# A nanobody against a tRNA-binding domain

The starting design was a nanobody (VHH) modelled against the tRNA-binding domain of the phenylalanine–tRNA ligase beta subunit from *Buchnera aphidicola* subsp. *Baizongia pistaciae*. Every structure and reported effect here came from computational prediction, and none was measured. Residues are numbered sequentially along each chain, without an antibody numbering scheme.

Target sequence: SKNFERVIVGEVVERLYVNTMHNIVFLRVKLSEKKMIFSISSNDIEFSRGTKIAIATQDSKLFNNRLISMLRFKEKISEGMVCSFKDLGILNIKNKIVEICSEVPVGTDIS

Starting design: EVQLVESGGGVVQPGGSLRLSCVASRIDISNDNMAWYRQTPGNQRDWLATILRGGITLYADSVKGRFTVSRDNAKNTVYLQMNSLRPEDTALYYCRDVSRGYWGQGTLVTVSS

Co-folded model of the target and the binder:
């Protein structure tokens, strides 16, 4: 079977908010010309506007059959999660956010 | 029996280049995520690069910009182009079929003056 499902390329549009208590960052992420979502990521990640990332959407399967559900945090609901190397089954490396080459179109399914 | 066979290793001077090949037999790797790792004595295998079945490539920071992973599905083969080699790149290099969990036996790269 596949290592992960429903993981697509998104582009960081804006870094909205950092919650240091829970070590998370809220991002606005473009998923297509007409679709943007609110997504969460670990706070220990540095990236700029325009960075391409791997987004696990609702009902995604990640490595080891981990499922993704929506997360309500204060007044915001996350519609996706930024994937790390571990989430994509890439091991024996420091676990951090996966950056996708800028030439890859937003919305590309990388599953 | 399934085999991944790496080749192309050898001795090069710092700044040199090598191209490694990994040929698969008894399995079709065209729809598999494939990766390269390397290992020095006494250490675990370190991830270097992955090529996803759709062609998207990912690299460890230590090799980004110097190494390029690619594939030729018609030849059931994955490549690692290594440029600007440094002494610390000396290691046994392994191909891995990430989707199926197979490892090759490795090819030795030595970078020394």
């Amino acid at each position: 079977s596949k290592n992960f499902e429903r993981v697509i390329v998104g582009e960081v549009v804006e870094r909205l908010y950092v919650n240091t208590m829970h070590n998370i960052v809220f991002l606005r992420v473009k998923l297509s010309e007409k679709k943007m979502i609110f997504s969460i990521s670990s706070n220990d990640i540095e990236f700029s506007r325009g960075t391409k990332i791997a987004i696990a959407t609702q009902d995604s399967k990640l490595f080891n059959n981990r499922l993704i559900s929506m997360l309500r945090f204060k007044e915001k609901i996350s519609e996706g999660m930024v994937c790390s190397f571990k989430d994509l089954g890439i091991l024996n490396i420091k676990n951090k956010i996966v950056e996708i080459c800028s030439e890859v179109p937003v919305g590309t399914d990388i599953s | 029996e399934v085999q991944l066979v790496e080749s192309g290793g050898g001795v090069v001077q710092p700044g040199g280049s090598l191209r490694l090949s990994c040929v698969a037999s008894r399995i079709d790797i065209s729809n598999d995520n494939m990766a390269w790792y390397r290992q020095t004595p006494g250490n675990q295998r370190d991830w270097l690069a992955t090529i996803l079945r759709g062609g998207i490539t990912l690299y460890a920071d230590s090799v980004k910009g110097r190494f390029t992973v690619s594939r030729d599905n018609a030849k059931n083969t994955v490549y690692l182009q290594m440029n600007s080699l440094r002494p610390e790149d000396t290691a046994l290099y392994y191909c891995r079929d990430v989707s199926r969990g197979y490892w090759g036996q490795g090819t030795l790269v030595t970078v020394s003056s």

The binder engaged the target through its framework and CDR2. Framework Trp47 lay against target Phe85, Ile90 and Ile93, while framework Tyr37, Gln44 and Arg45 gathered around target Asn92. Binder Asp61 formed a salt bridge with target Lys96. In CDR2, Leu52 met target Ile110, Ile56 met target Val104 and Ile110, and Leu58 met target Val98. Binder Arg53 reached target Lys2 and Ser111.

Each trial edited the reference, meaning the best design up to that point.

## Trial 1: G54A

The G54A variant was predicted to bind more strongly, and it became the reference. In CDR2, Gly54 had made no steady contact, whereas Ala54 brushed target Asp109 and Ile110. Binder Leu52 also gained packing against target Phe4. The added methyl group may have filled a little space, or steadied the loop by restricting its backbone.

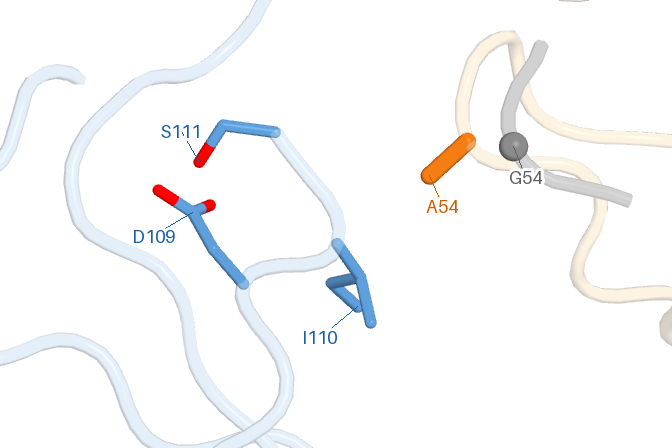
G54A beside target Asp109, Ile110 and Ser111, with the old side chain gray, the new one orange and target residues blue. Here and below, any dashes link polar atoms that lie close in one sampled model; the text goes by what most predictions agree on, which may be fewer bonds.

## Trial 2: T50K

T50K was predicted to weaken the interaction greatly and was discarded. Thr50 in CDR2 had only grazed target Ile90, and with lysine the model found no reliable placement for the binder. A charge beside this hydrophobic surface was plausibly costly, since it would shed water without gaining a partner.

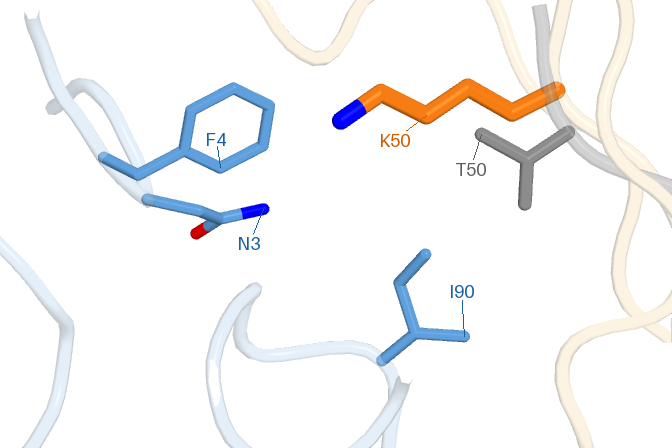
T50K with target Asn3, Phe4 and Ile90.

## Trial 3: S99F

Set against the reference, S99F underperformed in the prediction and was dropped. Ser99 in CDR3 had hydrogen-bonded to the backbone of target Lys2 and to target Asn3. Phe99 instead lay against target Lys2, Asn3 and Phe4. Binder Trp47 lost its backbone hydrogen bond with target Asn92, and binder Leu52 left target Phe4. Aromatic packing apparently did not repay these losses.

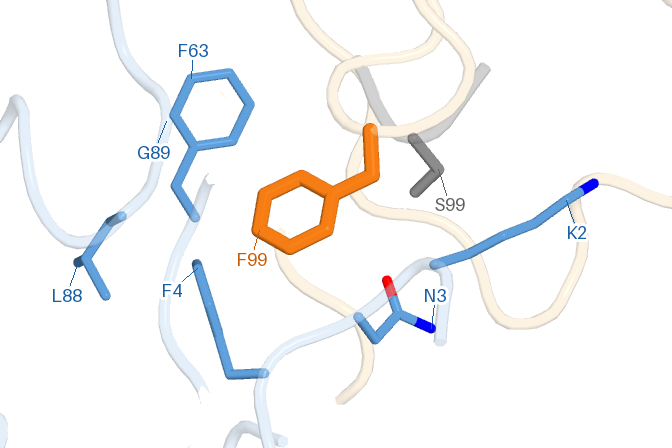
S99F with target Lys2, Asn3, Phe4 and Leu88.

## Trial 4: T50W

Carrying T50W, the binder was expected to be about as strong as the reference, which was retained. Where threonine had grazed target Ile90, tryptophan packed against target Phe85, Leu88, Ile90 and Val98, and the pose shifted. Binder Tyr37 and Arg96 gained contacts with target Leu91, and Arg96 bonded to the backbone of target Gly89. However, binder Tyr37 and Trp47 lost contacts with target Asn92, and binder Leu52 with target Phe4. The gains and losses seemed to cancel.

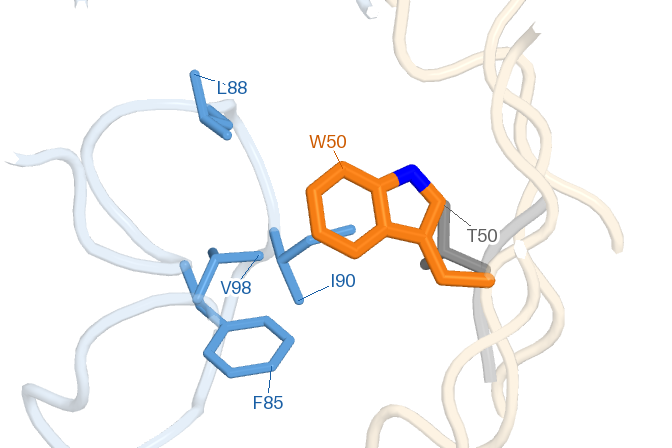
T50W with target Phe85, Leu88, Ile90 and Val98.

## Trial 5: N33D and R53S

The N33D and R53S variant was predicted to bind more strongly, and both edits were carried forward. In CDR1, Asn33 had skimmed target Asn3 and Phe4, while Asp33 touched and hydrogen-bonded to target Ser1. In CDR2, Ser53 gave up arginine's packing and hydrogen bond with target Ser111, only brushing that residue and target Ser1. Binder Ser99 gained packing on target Lys2, and binder Tyr37 lost it on target Asn92. A less positive binder may have suited the target's amino terminus, but neither edit could be credited alone.

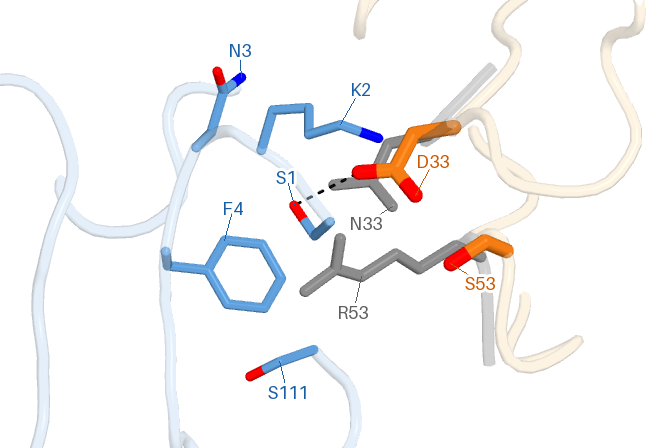
N33D and R53S with target Ser1, Lys2, Asn3, Phe4 and Ser111.

## Trial 6: L58M

L58M weakened the modelled interaction and was not kept. Leu58 in CDR2 had rested on target Val98, whereas methionine lay against target Ile90 instead. Both side chains are hydrophobic, so the difference probably lay in shape, with branched leucine fitting better than flexible methionine.

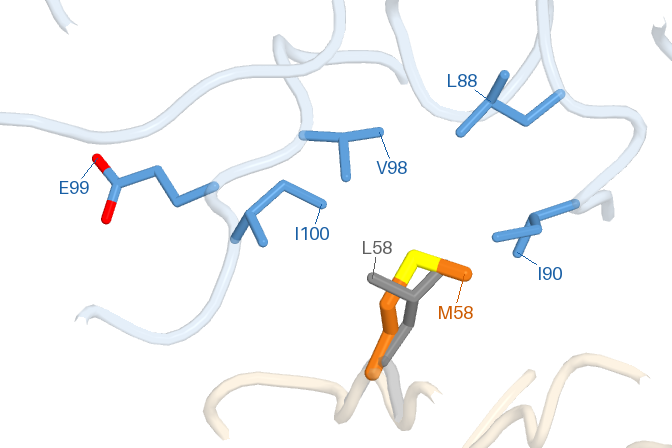
L58M with target Leu88, Ile90 and Val98.

## Trial 7: I56E and L58I

Together, I56E and L58I fell far below the reference in the prediction and were discarded. Binder Ile56 had covered target Val104 and Ile110, and binder Leu58 target Val98, but the variant had no dependable pose. A carboxylate on a hydrophobic patch was a plausible cause, although the altered branching at binder position 58 could also have contributed.

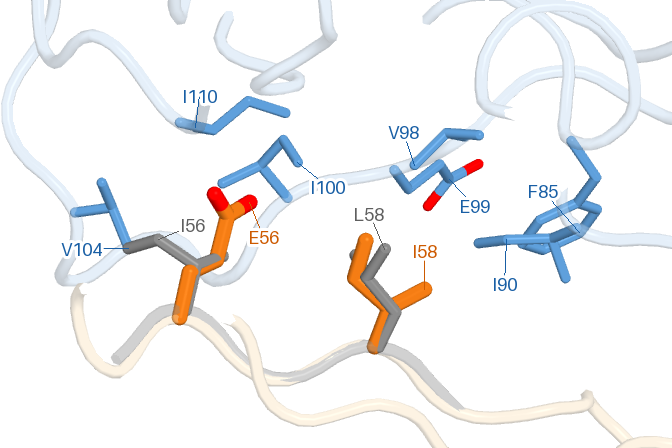
I56E and L58I, laid onto the earlier design's pose, with target Val98, Val104 and Ile110.

## Trial 8: D33T and I56K

With D33T and I56K, the binder was predicted to be far weaker, and the reference stood. The edits replaced the aspartate bonded to target Ser1 and the isoleucine covering target Val104 and Ile110, and the model could not place the variant with confidence. Both charges had now fared badly at binder position 56. This suggested a need for a nonpolar contact, though each charge had come with another edit.

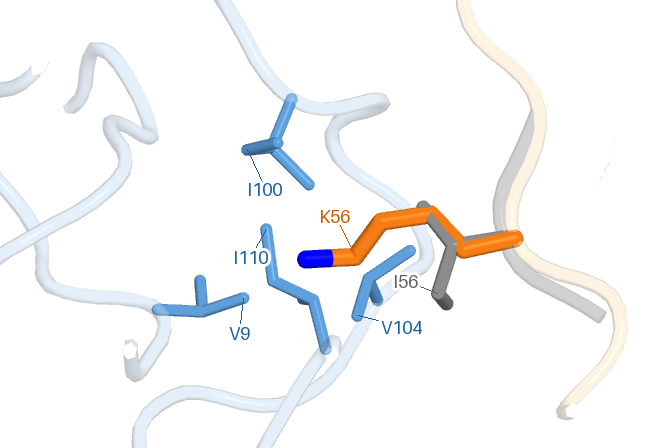
I56K, laid onto the earlier design's pose, with target Ile100, Val104 and Ile110.

## Trial 9: I29V and V98S

The variant with I29V and V98S was expected to bind more strongly and became the reference. CDR1 position 29 made no steady contact with either side chain. In CDR3, Val98 had grazed target Asn3, whereas Ser98 hydrogen-bonded to it through its own backbone. Binder Ser53 also gained a bond to the backbone of target Ser1, and binder Ala54 settled against target Ile110. The loops may have seated more closely, but either edit could have been responsible.

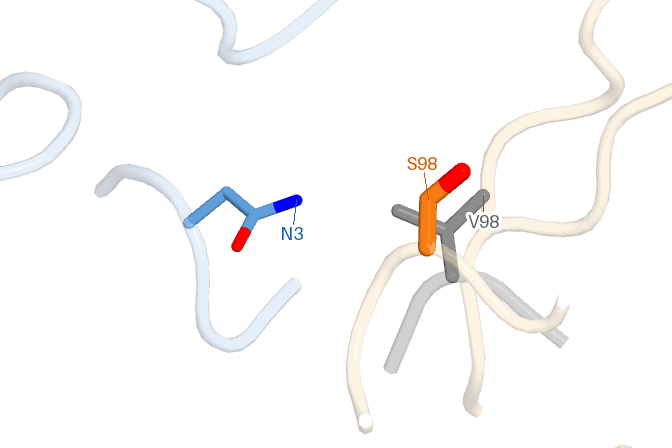
V98S with target Asn3.

## Trial 10: S53D

S53D was predicted to weaken the interaction and was dropped. Binder Ser53 had hydrogen-bonded to the backbone of target Ser1, which aspartate scarcely reached. Negative charge near the target's amino terminus was thus no automatic benefit, and the small hydroxyl probably offered better geometry.

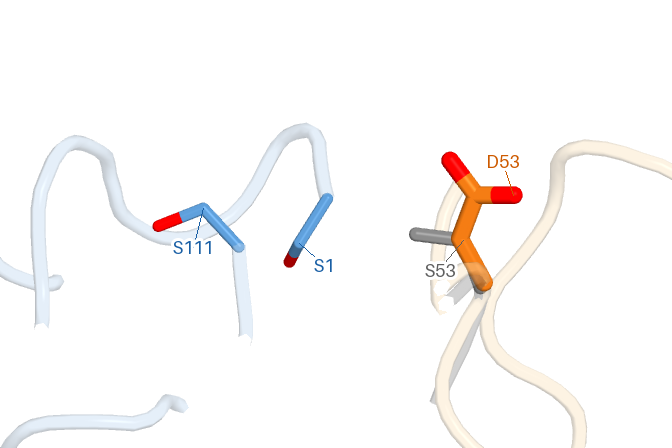
S53D with target Ser1 and Ser111.

## Trial 11: S99N

S99N outperformed the reference in the prediction and was carried forward. Binder Ser99 had leaned on target Lys2, while Asn99 hydrogen-bonded to the backbone of target Ser1. Binder Asp33 and Ser53 lost their bonds to that same residue. The amide may have been a better-placed partner for the target's terminus, although the contacts alone did not explain the net gain.

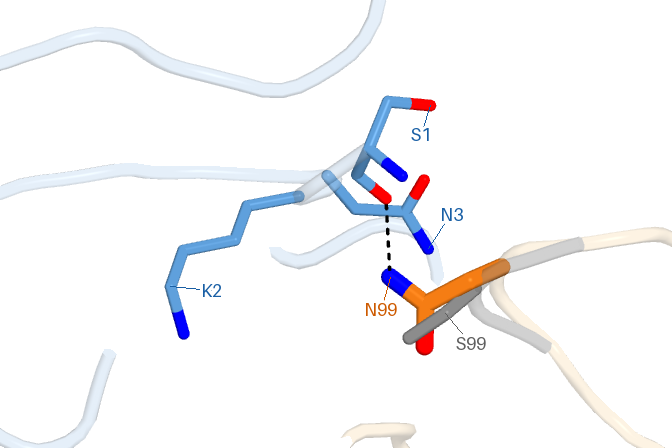
S99N with target Ser1, Lys2 and Asn3.

## Trial 12: L52F and S98V

Carrying L52F and S98V, the binder was predicted to be much weaker, and neither edit was kept. Binder Leu52 had bridged target Phe4 and Ile110, but phenylalanine retained only Phe4. Binder Val98 lost the backbone bond to target Asn3, merely skimming it and target Gly89. The rigid ring may have fitted poorly between the target's two ends, though its effect could not be separated from valine's.

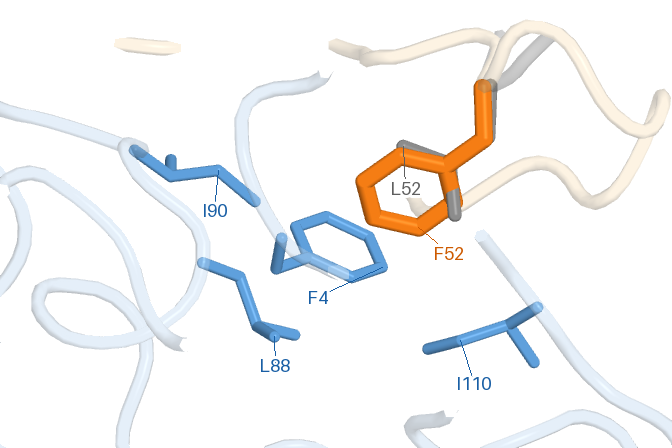
L52F with target Phe4, Leu88, Ile90 and Ile110.

## Trial 13: T50D and N99P

The T50D and N99P variant was expected to bind far less strongly and was discarded. It yielded no trustworthy pose. Aspartate put a charge where binder Thr50 had grazed target Ile90, as lysine had done earlier. Proline removed the amide of binder Asn99, which had bonded to target Ser1, and would also constrain CDR3. Either change could have been disruptive.

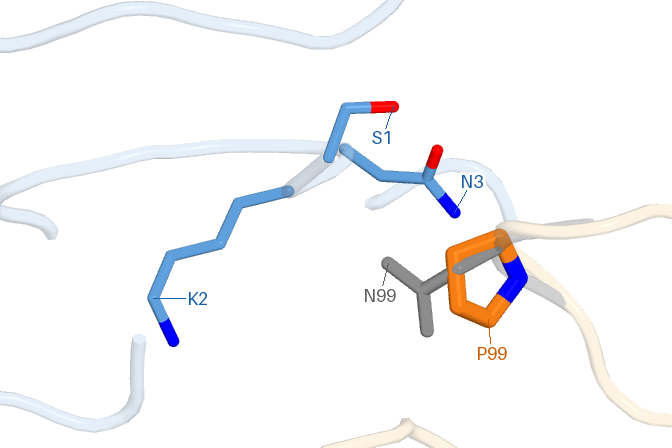
N99P, laid onto the earlier design's pose, with target Ser1, Lys2 and Asn3.

## Trial 14: I56Y and N99H

I56Y with N99H weakened the modelled interaction, leaving the reference unchanged. Binder Tyr56 kept isoleucine's contacts with target Val104 and Ile110 and added target Thr108. Binder His99 traded the bond to target Ser1 for packing on target Lys2 and a bond to target Asn3, while binder Asp33 and Ser53 regained their bonds to Ser1. These broader contacts did not explain the decline, and neither edit was tested alone.

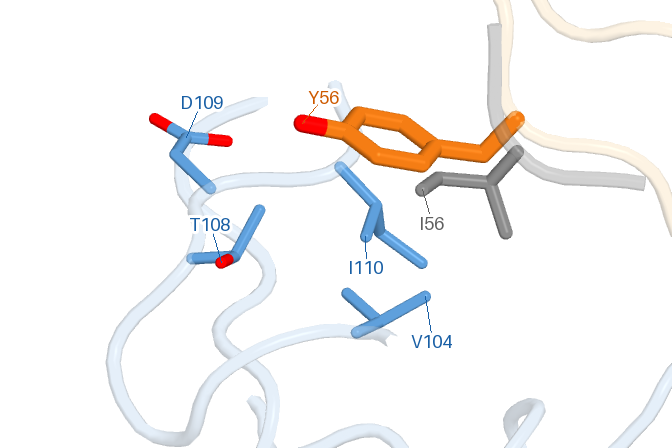
I56Y with target Val104, Thr108, Asp109 and Ile110.

## Trial 15: S53L

S53L underperformed the reference in the prediction and was dropped. In this reference, binder Ser53 hydrogen-bonded to target Lys2, whereas leucine only brushed target Ser1. Binder Ser98 and Asn99 lost their bonds to target Asn3 and Ser1, although binder Asp33 regained Ser1. A bulkier, nonpolar side chain apparently disturbed this polar network.

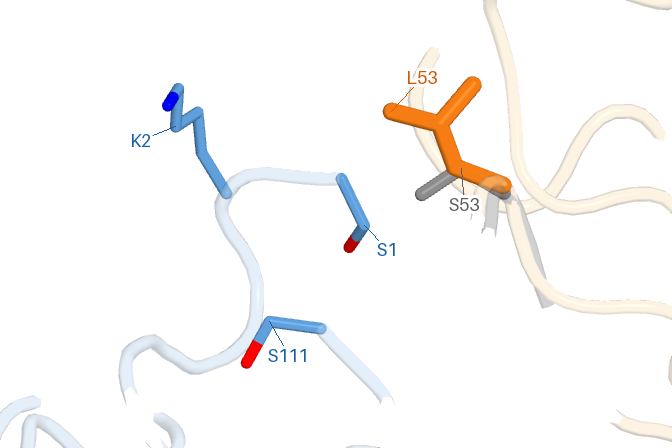
S53L with target Ser1, Lys2 and Ser111.

## Trial 16: A54S and N99T

With A54S and N99T, the binder's computed strength was little different from that of the reference, which was retained. Binder Ser54 kept alanine's packing on target Ile110 and added a hydrogen bond to its backbone. Binder Thr99 lost the bond to target Ser1 and found no steady partner, and binder Ser98 lost its bond to target Asn3. A gain in CDR2 may have offset a loss in CDR3.

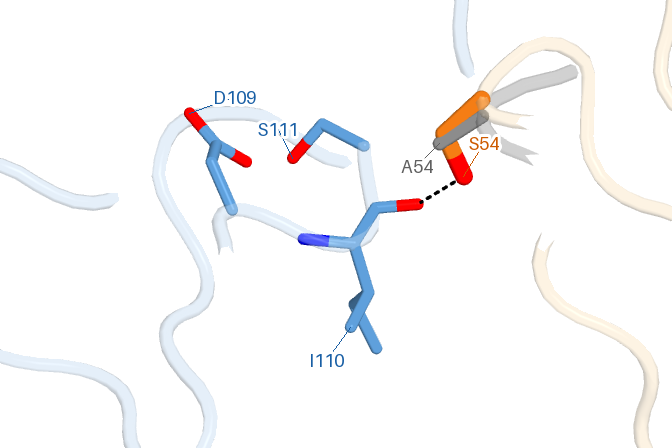
A54S with target Asp109, Ile110 and Ser111.

## Trial 17: S98N

The S98N variant was predicted to bind about as strongly as the reference and was not adopted. Binder Asn98 preserved serine's backbone bond to target Asn3 and added a bond to the backbone of target Gly89. An extra hydrogen bond can bring little benefit when it merely replaces one with water, as may have happened here.

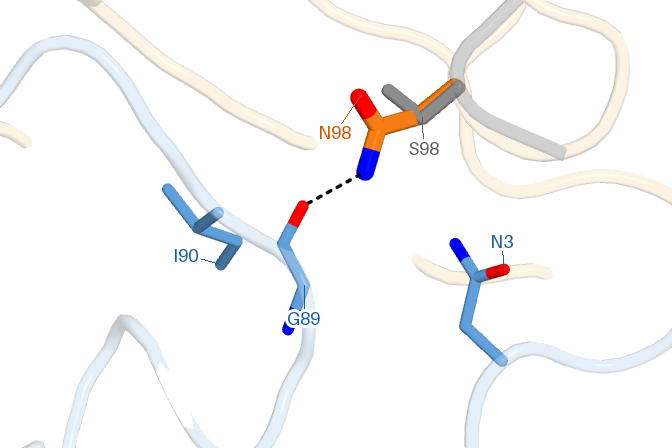
S98N with target Asn3, Gly89 and Ile90.

## Trial 18: D33I and N99W

D33I with N99W was predicted to weaken the interaction greatly, and both were discarded. Binder Asp33 had skimmed target Asn3 and Phe4, while isoleucine grazed target Leu88. Binder Trp99 lost the bond to target Ser1 and made no steady contact. Binder Tyr37, Thr50 and Arg96 gained contacts with target Leu91, Ile90 and Gly89, respectively, but binder Trp47, Leu52 and Ser98 lost theirs with target Asn92, Phe4 and Asn3. Together, the hydrophobic replacements seemed to draw the binder away from the target's amino terminus.

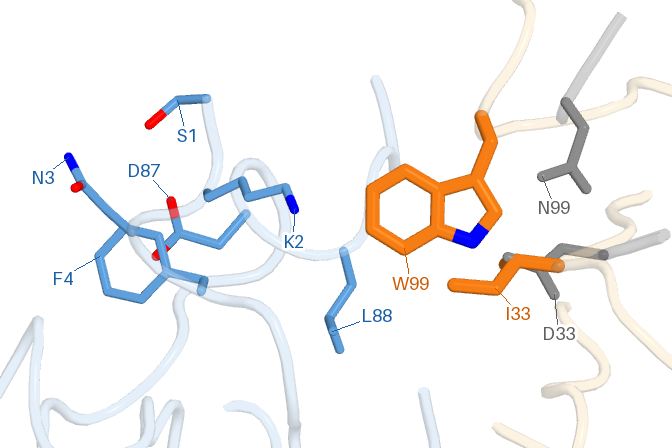
D33I and N99W with target Ser1, Asn3, Phe4 and Leu88.

## Trial 19: S98T

S98T roughly matched the reference in the prediction and was not carried forward. Binder Thr98 only grazed target Asn3, losing the backbone bond that serine had made. That bond therefore appeared dispensable on its own.

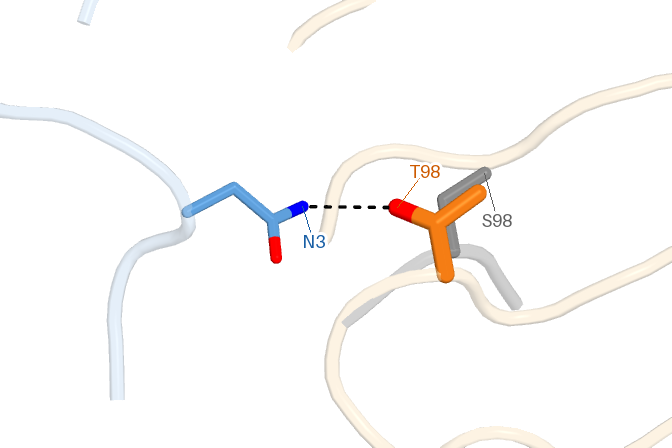
S98T with target Asn3.

## The resulting design

The best design was the reference established in trial 11, carrying I29V, N33D, R53S, G54A, V98S and S99N. It was predicted to bind far better than the starting design, with a confidently modelled interface.

Final design: EVQLVESGGGVVQPGGSLRLSCVASRIDVSNDDMAWYRQTPGNQRDWLATILSAGITLYADSVKGRFTVSRDNAKNTVYLQMNSLRPEDTALYYCRDSNRGYWGQGTLVTVSS

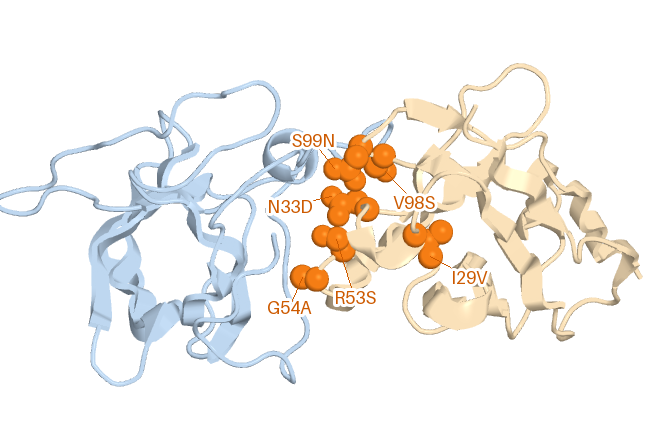
The whole final complex, with the target pale blue, the binder pale orange and side chains that differ from the start as orange spheres.

## What this target wants from a binder

The predictions favored an aliphatic CDR2 surface, with binder Leu52 spanning target Phe4 and Ile110, Ile56 covering target Val104 and Ile110, and Leu58 resting on target Val98. Even conservative replacement of Leu58 cost predicted strength. Binder position 54 suited alanine, and possibly serine, against target Ile110.

The framework supplied the other modelled anchor, with Trp47 on target Phe85, Ile90 and Ile93, Tyr37, Gln44 and Arg45 around target Asn92, and Asp61 paired with target Lys96. These positions were never edited, so their importance was inferred from contacts alone.

Near the target's amino terminus, the predictions favored compact polar side chains: serine at binder position 53, asparagine at 99, and serine, asparagine or threonine at 98. Binder Asp33 and Val29 were retained, but their individual contributions remained unresolved.

The predictions disfavored charges at binder positions 50 and 56, aspartate or leucine at 53, and rings at 52 and 99, though much of this evidence came from paired edits. Overall, they favored a close fit across both the hydrophobic patch and the polar terminus over added bulk or extra contacts.